# Antibody Notebook: Mutations Against a Bacterial Acyltransferase

Target, a bacterial acyltransferase (possibly one domain of it): MGDNCWIGPFTILDGSGGLEIGDGFTLSAGAQVYTHDSVAACLEDAPIERSPVKIGSRVYVGPNAVITRGVTIGDSVIIGANSLVTSDVPGGAKVAGNPARVIGSTSNR

Starting antibody, heavy then light variable chain, each numbered sequentially: VH: QVQLKESGPGLVAPSQSLSITCTVSGFSLDSIYVHWVRQPPGKGLEWLGMMLTETVKNYNSALKSRLSISKDNSKSQVFLKMNSLQTDDTAMYYCASQDSTKQLPMDYWGQGTSVTVSS VL: DIVMTQSPSSLAMSVGQKVTMNCKSSQSLLYEQNGQNVLAWYQQKPGQSPKLLIYFASTRYSGVPDRFIGSGSGTDFTLTISSVEAEDLADYFCQQFMDQPLTFGGGTKVEIK

A model of the two together, with the target as the first chain:
């Protein structure tokens, strides 16, 4: 369950497309998690796209980071501030950047 | 549009548990956060906690040991449970919604349900 | 916890008069990264639940009349009703939503003479 979670101000946790989050989750100020977007609606007059996001336990999301729909994030992950996560993140990874890439490991933590 | 309605037991004896149901219509529970707020008679408002997702919940730290929030998506219902009631828990209890994709405060409130804790 | 203090606790005004009420927070509510003050105002008419009036200190919620004016920044905030109407009889609460637990001020009761 989401015990010991900390949720900062100006955050979004979009559950409309399905969102599961483990224990020990931190969503720093300004960080956002989306499970839908309107890209196809805007460009092609198509329906809103929804895809679930799954986040494991002991995940830290840095300030103003964005996680896009349909991403799976493993356990013990750090997402750097201002990062855009568009792909799955393996457990034990530290990722950063736009788009986010693995820059290290959390295995010594 | 979002509508919320609380239902609860009305009268509860001290030391017993309180269960209140918030029934939500007009919106999917997956698209909103649900808050619980209480107001003792003639007094101000006290935030009790919120449910952001089925697995992510926050509680007022002063009351956390006595509170539990859960939901049933199939019934579009959110539940508040409070243990070990005392007379100073007498209040109007509200549920309120916040759109999970907007960075706004609670914008839709239920009408409230009155709970009296008395022997 | 962020403590919210409102003043006055009550006031009475005639229709058409300007109403001013204050809200002070124990910590700054200014989120510097975007310049927004994370403060809301609610109206609670007798026998009713609260209704959102103002968010981000000065932005009126949809459907709220122009006579409701929010202002202030940091730790000091004001709600003004520029020309009070009979229907404005209510308790008014400020609320910070910067940090948990979310906290409300003690309220200002507005009565119409």
């Amino acid at each position: 369950m989401g015990d010991n979670c900390w949720i900062g101000p100006f955050t979004i946790l979009d559950g409309s497309g399905g969102l599961e989050i483990g224990d020990g989750f931190t969503l720093s100020a300004g960080a956002q998690v989306y499970t839908h977007d309107s890209v196809a609606a805007c460009l092609e007059d198509a329906p809103i796209e929804r895809s679930p996001v799954k986040i494991g336990s002991r995940v830290y999301v840095g300030p103003n980071a964005v996680i896009t729909r349909g991403v799976t994030i493993g356990d013990s992950v750090i997402i750097g501030a201002n990062s855009l996560v568009t792909s799955d993140v393996p457990g034990g990874a530290k990722v950063a950047g736009n788009p986010a890439r693995v820059i290290g490991s959390t295995s010594n933590r | 549009q979002v509508q919320l309605k609380e239902s609860g037991p009305g009268l509860v004896a001290p030391s017993q548990s309180l269960s209140i149901t918030c029934t939500v219509s007009g919106f999917s529970l997956d698209s909103i956060y649900v808050h619980w707020v209480r107001q003792p008679p003639g007094k101000g408002l006290e935030w009790l906690g919120m449910m952001l997702t089925e697995t992510v919940k926050n509680y007022n730290s002063a009351l956390k040991s006595r509170l539990s929030i859960s939901k049933d998506n199939s019934k579009s219902q959110v539940f508040l449970k409070m243990n070990s009631l005392q007379t100073d828990d007498t209040a109007m209890y509200y549920c309120a919604s916040q759109d999970s994709t907007k960075q706004l405060p609670m914008d839709y409130w239920g009408q409230g349900t009155s709970v009296t804790v008395s022997s | 916890d962020i403590v919210m203090t409102q003043s006055p606790s009550s006031l009475a005004m005639s229709v058409g008069q300007k109403v001013t009420m204050n809200c002070k927070s124990s910590q700054s509510l200014l989120y510097e990264q975007n310049g927004q003050n994370v403060l809301a105002w609610y109206q609670q008419k007798p026998g009713q639940s609260p209704k959102l009036l103002i968010y981000f200190a000065s932005t009126r919620y949809s459907g709220v009349p122009d006579r409701f004016i929010g202002s202030g920044s940091g730790t000091d905030f004001t709600l003004t009703i520029s020309s009070v109407e009979a229907e404005d009889l209510a308790d008014y609460f400020c609320q910070q939503f910067m940090d948990q637990p979310l906290t409300f001020g003690g309220g200002t009761k507005v009565e119409i003479k």

Every structure and outcome below was computed by a structure prediction model, and none has been checked by experiment.

## Step 1: light N34->D

Note re light N34->D: predicted to weaken affinity for the target. The residue sits in the first light-chain loop. In the parent sequence, N34 only grazed target F10; D34 settled more firmly against the same ring. The extra contact therefore does not explain the result. One possible reason is that aspartate brings a negative charge up to a greasy aromatic side chain, where neutral asparagine brought none. The parent sequence stayed as it was.

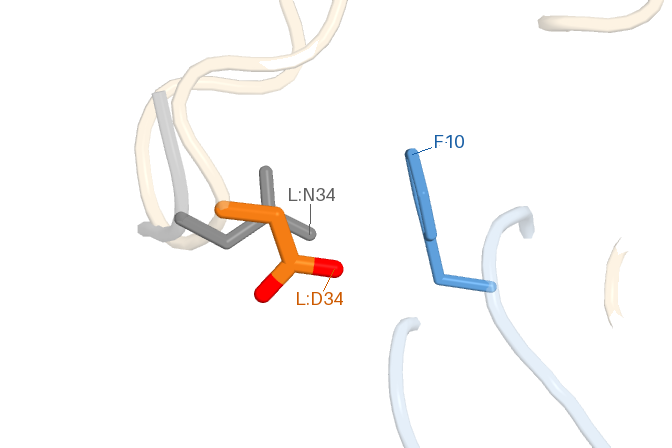
Light N34->D, with the old side chain in gray, the new one in orange and target F10 in blue. These views use one predicted model apiece and draw its polar contacts as dashes; the text goes by what most predictions agree on, which may be fewer bonds.

## Step 2: heavy Y33->G

Under heavy Y33->G, binding to the target was predicted to be worse. Y33, in the first heavy-chain loop, had lain against target L13 and used its side chain to hydrogen-bond to that residue's backbone. G33 kept no lasting contact with the target. Nearby, heavy D30 lost its backbone hydrogen bond with G15, L52 came away from I7, and T53 from L19. A new backbone hydrogen bond between heavy S100 and L13 did not make up for this. Glycine has no side chain to fill the space, which probably accounts for much of the loss. Y33 was kept.

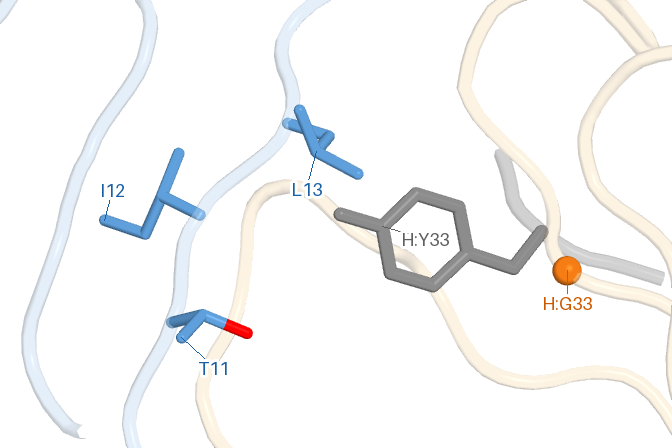
Heavy Y33->G beside target residues T11, I12 and L13.

## Step 3: heavy V56->D

Heavy V56->D in the binder was expected to lower affinity for the target, and by a large margin. V56, in the second heavy-chain loop, had nestled among target C5, I7 and I21. With D56 in its place, the model could not settle on a reliable arrangement of the two proteins, so there are no new contacts to read. The likely problem is a charged side chain placed among mostly greasy neighbors. The parent sequence kept V56.

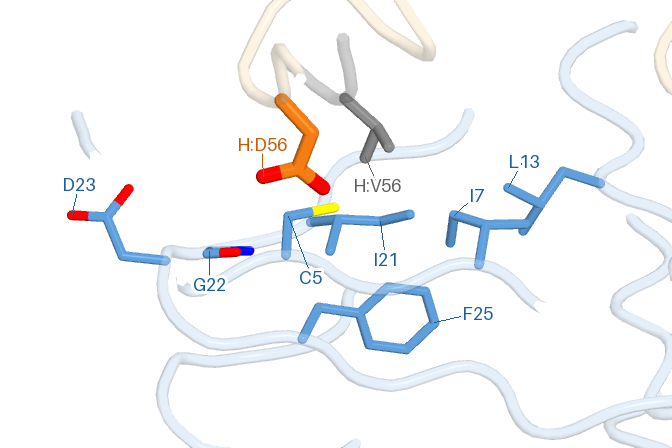
Heavy V56->D among target residues C5, I7, L13, I21, G22, D23 and F25.

## Step 4: heavy S100->L with light Q100->E

The binding of the variant carrying heavy S100->L and light Q100->E was predicted to underperform the parent sequence. Heavy S100, in the third heavy-chain loop, had skimmed target I12, L13 and D14; L100 pressed onto L13. Light Q100, in the third light-chain loop, had touched I7 only lightly, and E100 lost even that.

Heavy Y33 gave up both its hydrogen bond to the L13 backbone and its packing there, and L52 left I7. Heavy N58 gained a side-chain hydrogen bond to the backbone of C5. The new leucine may have crowded Y33 away from L13, but with two mutations made together the blame cannot be assigned. Neither was carried forward.

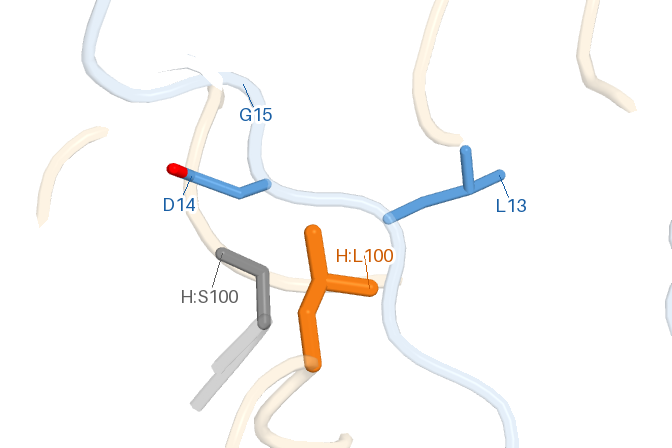
Heavy S100->L beside target residues L13, D14 and G15.

## Step 5: heavy Y33->H with light Q33->N

Heavy Y33->H with light Q33->N — predicted call: better. In the first heavy-chain loop, H33 preserved what Y33 had done, resting on target L13 and hydrogen-bonding to its backbone through the side chain. In the first light-chain loop, Q33 had made no lasting contact, while N33 came loosely within reach of N64.

Elsewhere, the heavy S100 side chain gained a hydrogen bond to the backbone of G15, and T101 moved against H36, while D30 lost its backbone hydrogen bond with G15. Histidine is smaller than tyrosine but still aromatic and polar, which plausibly let it keep the older contacts. The gain cannot be divided between the two mutations. Both entered the parent sequence.

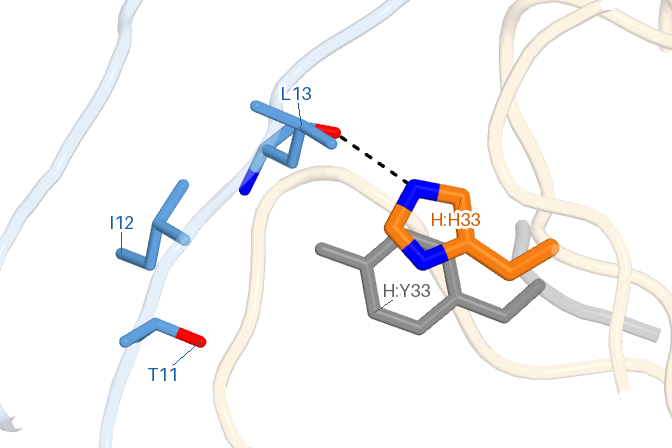
Heavy Y33->H beside target residues T11, I12 and L13.

## Step 6: heavy S100->T

Note re heavy S100->T: predicted to weaken affinity for the target. The S100 side chain had been hydrogen-bonded to the backbone of target G15. T100 lost that bond and hovered near I12 and L13. Heavy V56 also came away from I7, although T55 and K57 each gained a backbone hydrogen bond with G2. Threonine keeps serine's hydroxyl, so the added bulk is the likelier reason for the lost bond. S100 remained in the parent sequence.

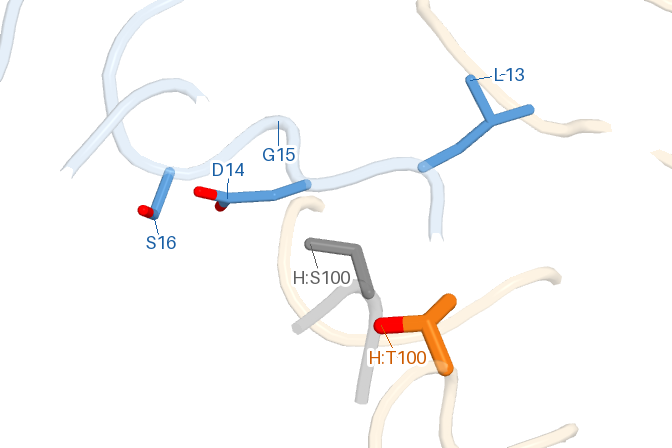
Heavy S100->T beside target residues L13, D14, G15 and S16.

## Step 7: heavy V56->G

Under heavy V56->G, binding to the target was predicted to be far better. V56 had packed against target C5, I7 and I21; G56 made only slight contact with M1, G2 and C5.

The surroundings rearranged. Heavy D30 exchanged its backbone hydrogen bond with S16 for one with G15 and rested on G15, while H33 reached I7 but gave up its hydrogen bond to the L13 backbone. T53 left L19. This mixed tally does not explain so large a gain. Glycine's small size may have let the loop sit more comfortably, but that is only an inference. G56 joined the parent sequence.

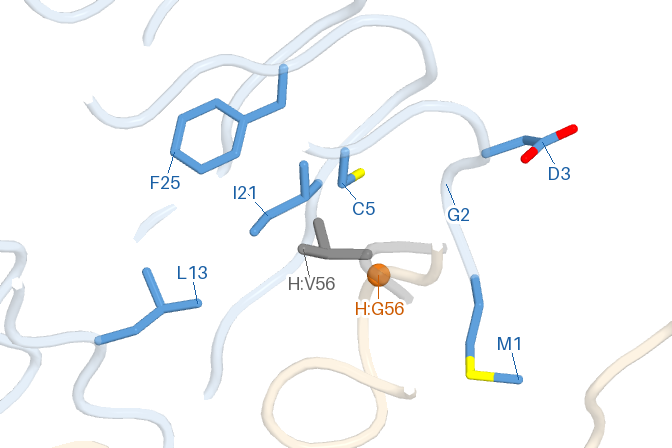
Heavy V56->G near target residues M1, G2, D3, C5, L13, I21 and F25.

## Step 8: light Y31->N

Light Y31->N in the binder was expected to lower affinity for the target by a large margin. Y31, in the first light-chain loop, had lain against target F10 and A29. With N31 the model found no dependable placement, leaving no replacement contacts to compare. Asparagine is smaller and lacks an aromatic ring, so it probably could not cover the same greasy surface. Y31 stayed.

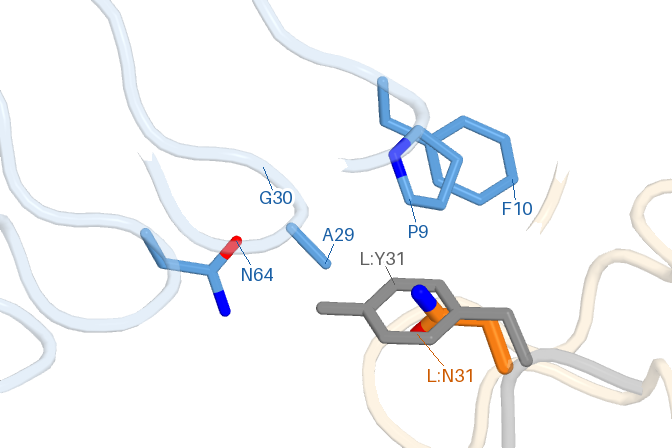
Light Y31->N near target residues P9, F10, A29, G30 and N64.

## Step 9: heavy S100->L

The binding of the heavy S100->L variant was predicted to fall far below that of the parent sequence. This time the mutation was made alone, in a parent sequence carrying heavy H33 and G56 and light N33. There, S100 held target L13 in three ways: a hydrogen bond between backbones, another from its side chain to the L13 backbone, and direct packing. With L100 the predicted complex lost its definition. Leucine's side chain cannot hydrogen-bond, and it is bulkier than serine; either could have contributed. S100 was retained.

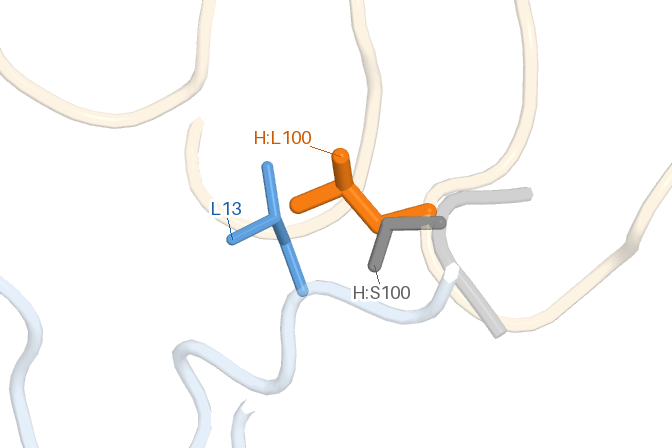
Heavy S100->L beside target residue L13.

## Step 10: heavy Q103->L with light Q100->F

Heavy Q103->L with light Q100->F — predicted call: far worse. Heavy Q103, in the third heavy-chain loop, had rested on target F10 while its side chain hydrogen-bonded to that residue's backbone. Light Q100 had leaned on W6 and hydrogen-bonded through its side chain to the backbones of C5 and I7. No trustworthy arrangement emerged for L103 and F100. Both replacements are greasy and cannot make those side-chain hydrogen bonds, a plausible reason for the loss, though the pair does not show which mattered more. Neither was kept.

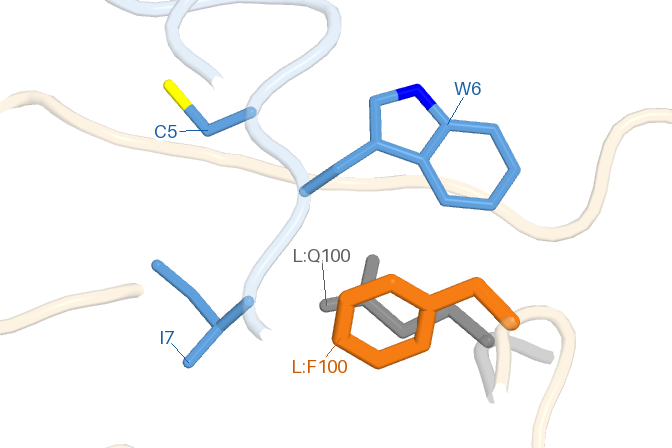
Light Q100->F beside target residues C5, W6 and I7.

## Step 11: heavy L52->E with light F97->I

Note re heavy L52->E with light F97->I: predicted to weaken affinity for the target severely. Heavy L52, in the second heavy-chain loop, had packed among target C5, I7 and L13. Light F97, in the third light-chain loop, had only brushed P9. With E52 and I97 the complex could not be placed reliably. Putting a charge where leucine met greasy residues is the more obvious suspect, but the mutations were never separated. The parent sequence was unchanged.

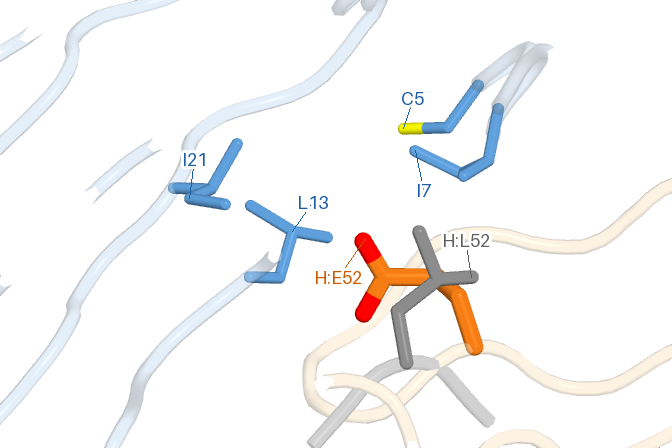
Heavy L52->E near target residues C5, I7, L13 and I21.

## Step 12: heavy E54->K with heavy Q103->D

Under heavy E54->K with heavy Q103->D, binding to the target was predicted to be far worse. E54, in the second heavy-chain loop, had skimmed target M1, and K54 held no lasting contact. D103 still lay against F10 but lost the side-chain hydrogen bond to its backbone that Q103 had made. Heavy K64 also lost its salt bridge with D3. Aspartate is shorter than glutamine and charged, which may explain the missing bond; the overall drop belongs to the pair. Both mutations were dropped.

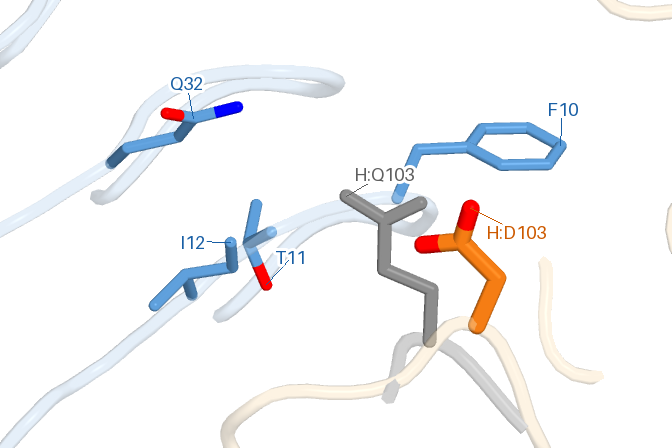
Heavy Q103->D near target residues F10, T11, I12 and Q32.

## Step 13: heavy N58->S with light Y31->R

Heavy N58->S with light Y31->R in the binder was expected to lower affinity for the target by a wide margin. Heavy N58, in the second heavy-chain loop, had packed on target N4 and C5 and hydrogen-bonded through its side chain to the C5 backbone. Light Y31 had covered F10 and A29. With S58 and R31, the binding arrangement became uncertain. Arginine replaces an aromatic ring with a charged chain, a likely handicap against F10, but the smaller S58 may have contributed too. The parent sequence kept N58 and Y31.

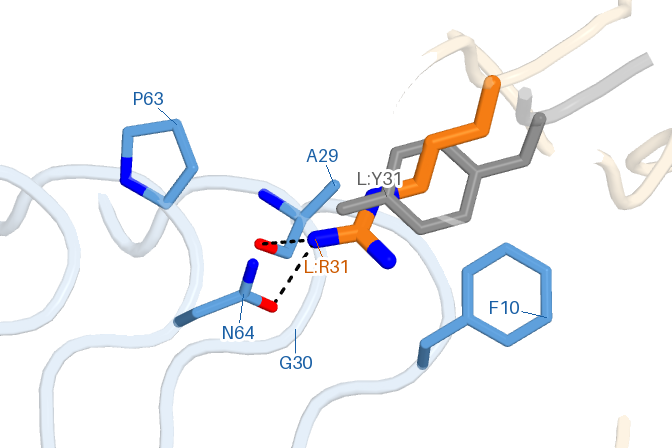
Light Y31->R near target residues F10, A29, G30, P63 and N64.

## Step 14: heavy D30->L with heavy Q103->N

The binding of the variant with heavy D30->L and heavy Q103->N was predicted to trail the parent sequence by a large margin. D30 had packed on target G15 and shared a backbone hydrogen bond with it; L30 rested on S16 instead. N103 stayed against F10 without Q103's side-chain hydrogen bond to the backbone.

Farther off, M51 left M1, and T55 lost its backbone hydrogen bond with G2 and its side-chain bond to the L19 backbone. E54 gained packing on L19. Asparagine's shorter side chain may not reach as glutamine's did, but the two mutations share the result. Neither was adopted.

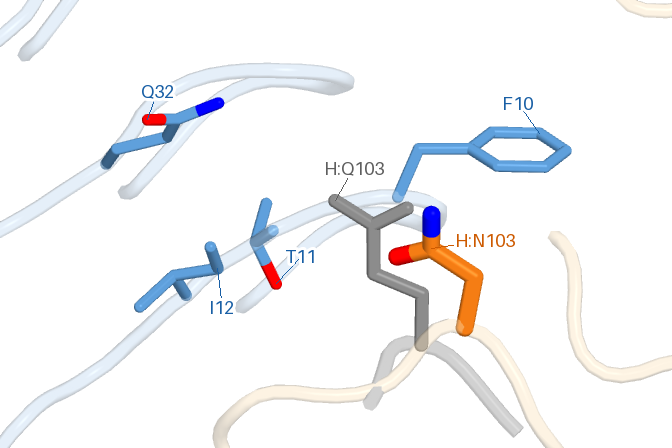
Heavy Q103->N near target residues F10, T11, I12 and Q32.

## Step 15: heavy N58->Y

Heavy N58->Y — predicted call: far worse. N58 had packed on target N4 and C5, with its side chain hydrogen-bonded to the C5 backbone. Y58 instead spread over C5, W6 and I7 and hydrogen-bonded to the backbone of F25. The whole antibody shifted: D30 lost its packing and backbone hydrogen bond at G15, and H33 left I7. Tyrosine's much larger size probably forced the move, so its own new contacts came at the expense of others. N58 was kept.

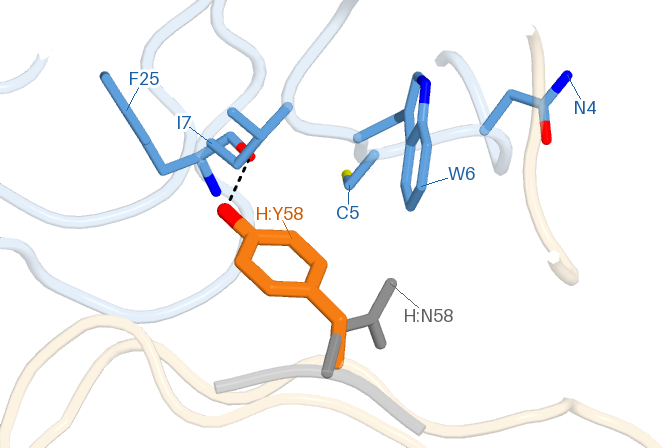
Heavy N58->Y near target residues N4, C5, W6, I7 and F25.

## The best design

The best design carried heavy Y33->H, heavy V56->G and light Q33->N, and was predicted to bind far better than the starting antibody.

Final antibody, heavy then light variable chain: VH: QVQLKESGPGLVAPSQSLSITCTVSGFSLDSIHVHWVRQPPGKGLEWLGMMLTETGKNYNSALKSRLSISKDNSKSQVFLKMNSLQTDDTAMYYCASQDSTKQLPMDYWGQGTSVTVSS VL: DIVMTQSPSSLAMSVGQKVTMNCKSSQSLLYENNGQNVLAWYQQKPGQSPKLLIYFASTRYSGVPDRFIGSGSGTDFTLTISSVEAEDLADYFCQQFMDQPLTFGGGTKVEIK

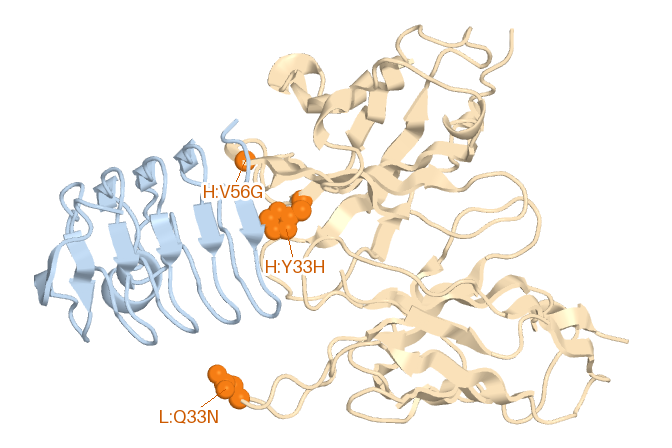
The whole final complex, with the target in pale blue, the binder in pale orange and the side chains that differ from the start as orange spheres.

## What this target wants from a binder

The predictions favor a binder that covers the target's greasy residues while hydrogen-bonding to its exposed backbone. Around F10, light Y31 wants to stay aromatic: asparagine failed alone, and arginine failed alongside another mutation. Light N34 is better neutral than as aspartate. Heavy Q103 appears to need both its length and its neutral polar end, since leucine, aspartate and asparagine all fared far worse, though always with a partner mutation.

Near L13, heavy S100 should stay small and polar; threonine and leucine each lost when tried alone. Heavy position 33 wants a polar aromatic side chain. Glycine was worse than tyrosine, while histidine belonged to an improved pair whose credit remains shared with light N33.

Along C5 and I7, heavy position 56 favors glycine and rejects aspartate. Heavy N58 suits its place as a modest polar residue; tyrosine displaced the antibody, and serine lost only in combination. Heavy L52 probably should remain greasy, and light Q100 polar and uncharged, but those lessons also rest on paired mutations.

What to avoid, then, is charge against the greasy patches, bulk at heavy positions 58 and 100, and the loss of side chains that reach the target's backbone. A new contact is not enough by itself: several variants gained one and were still predicted to bind worse.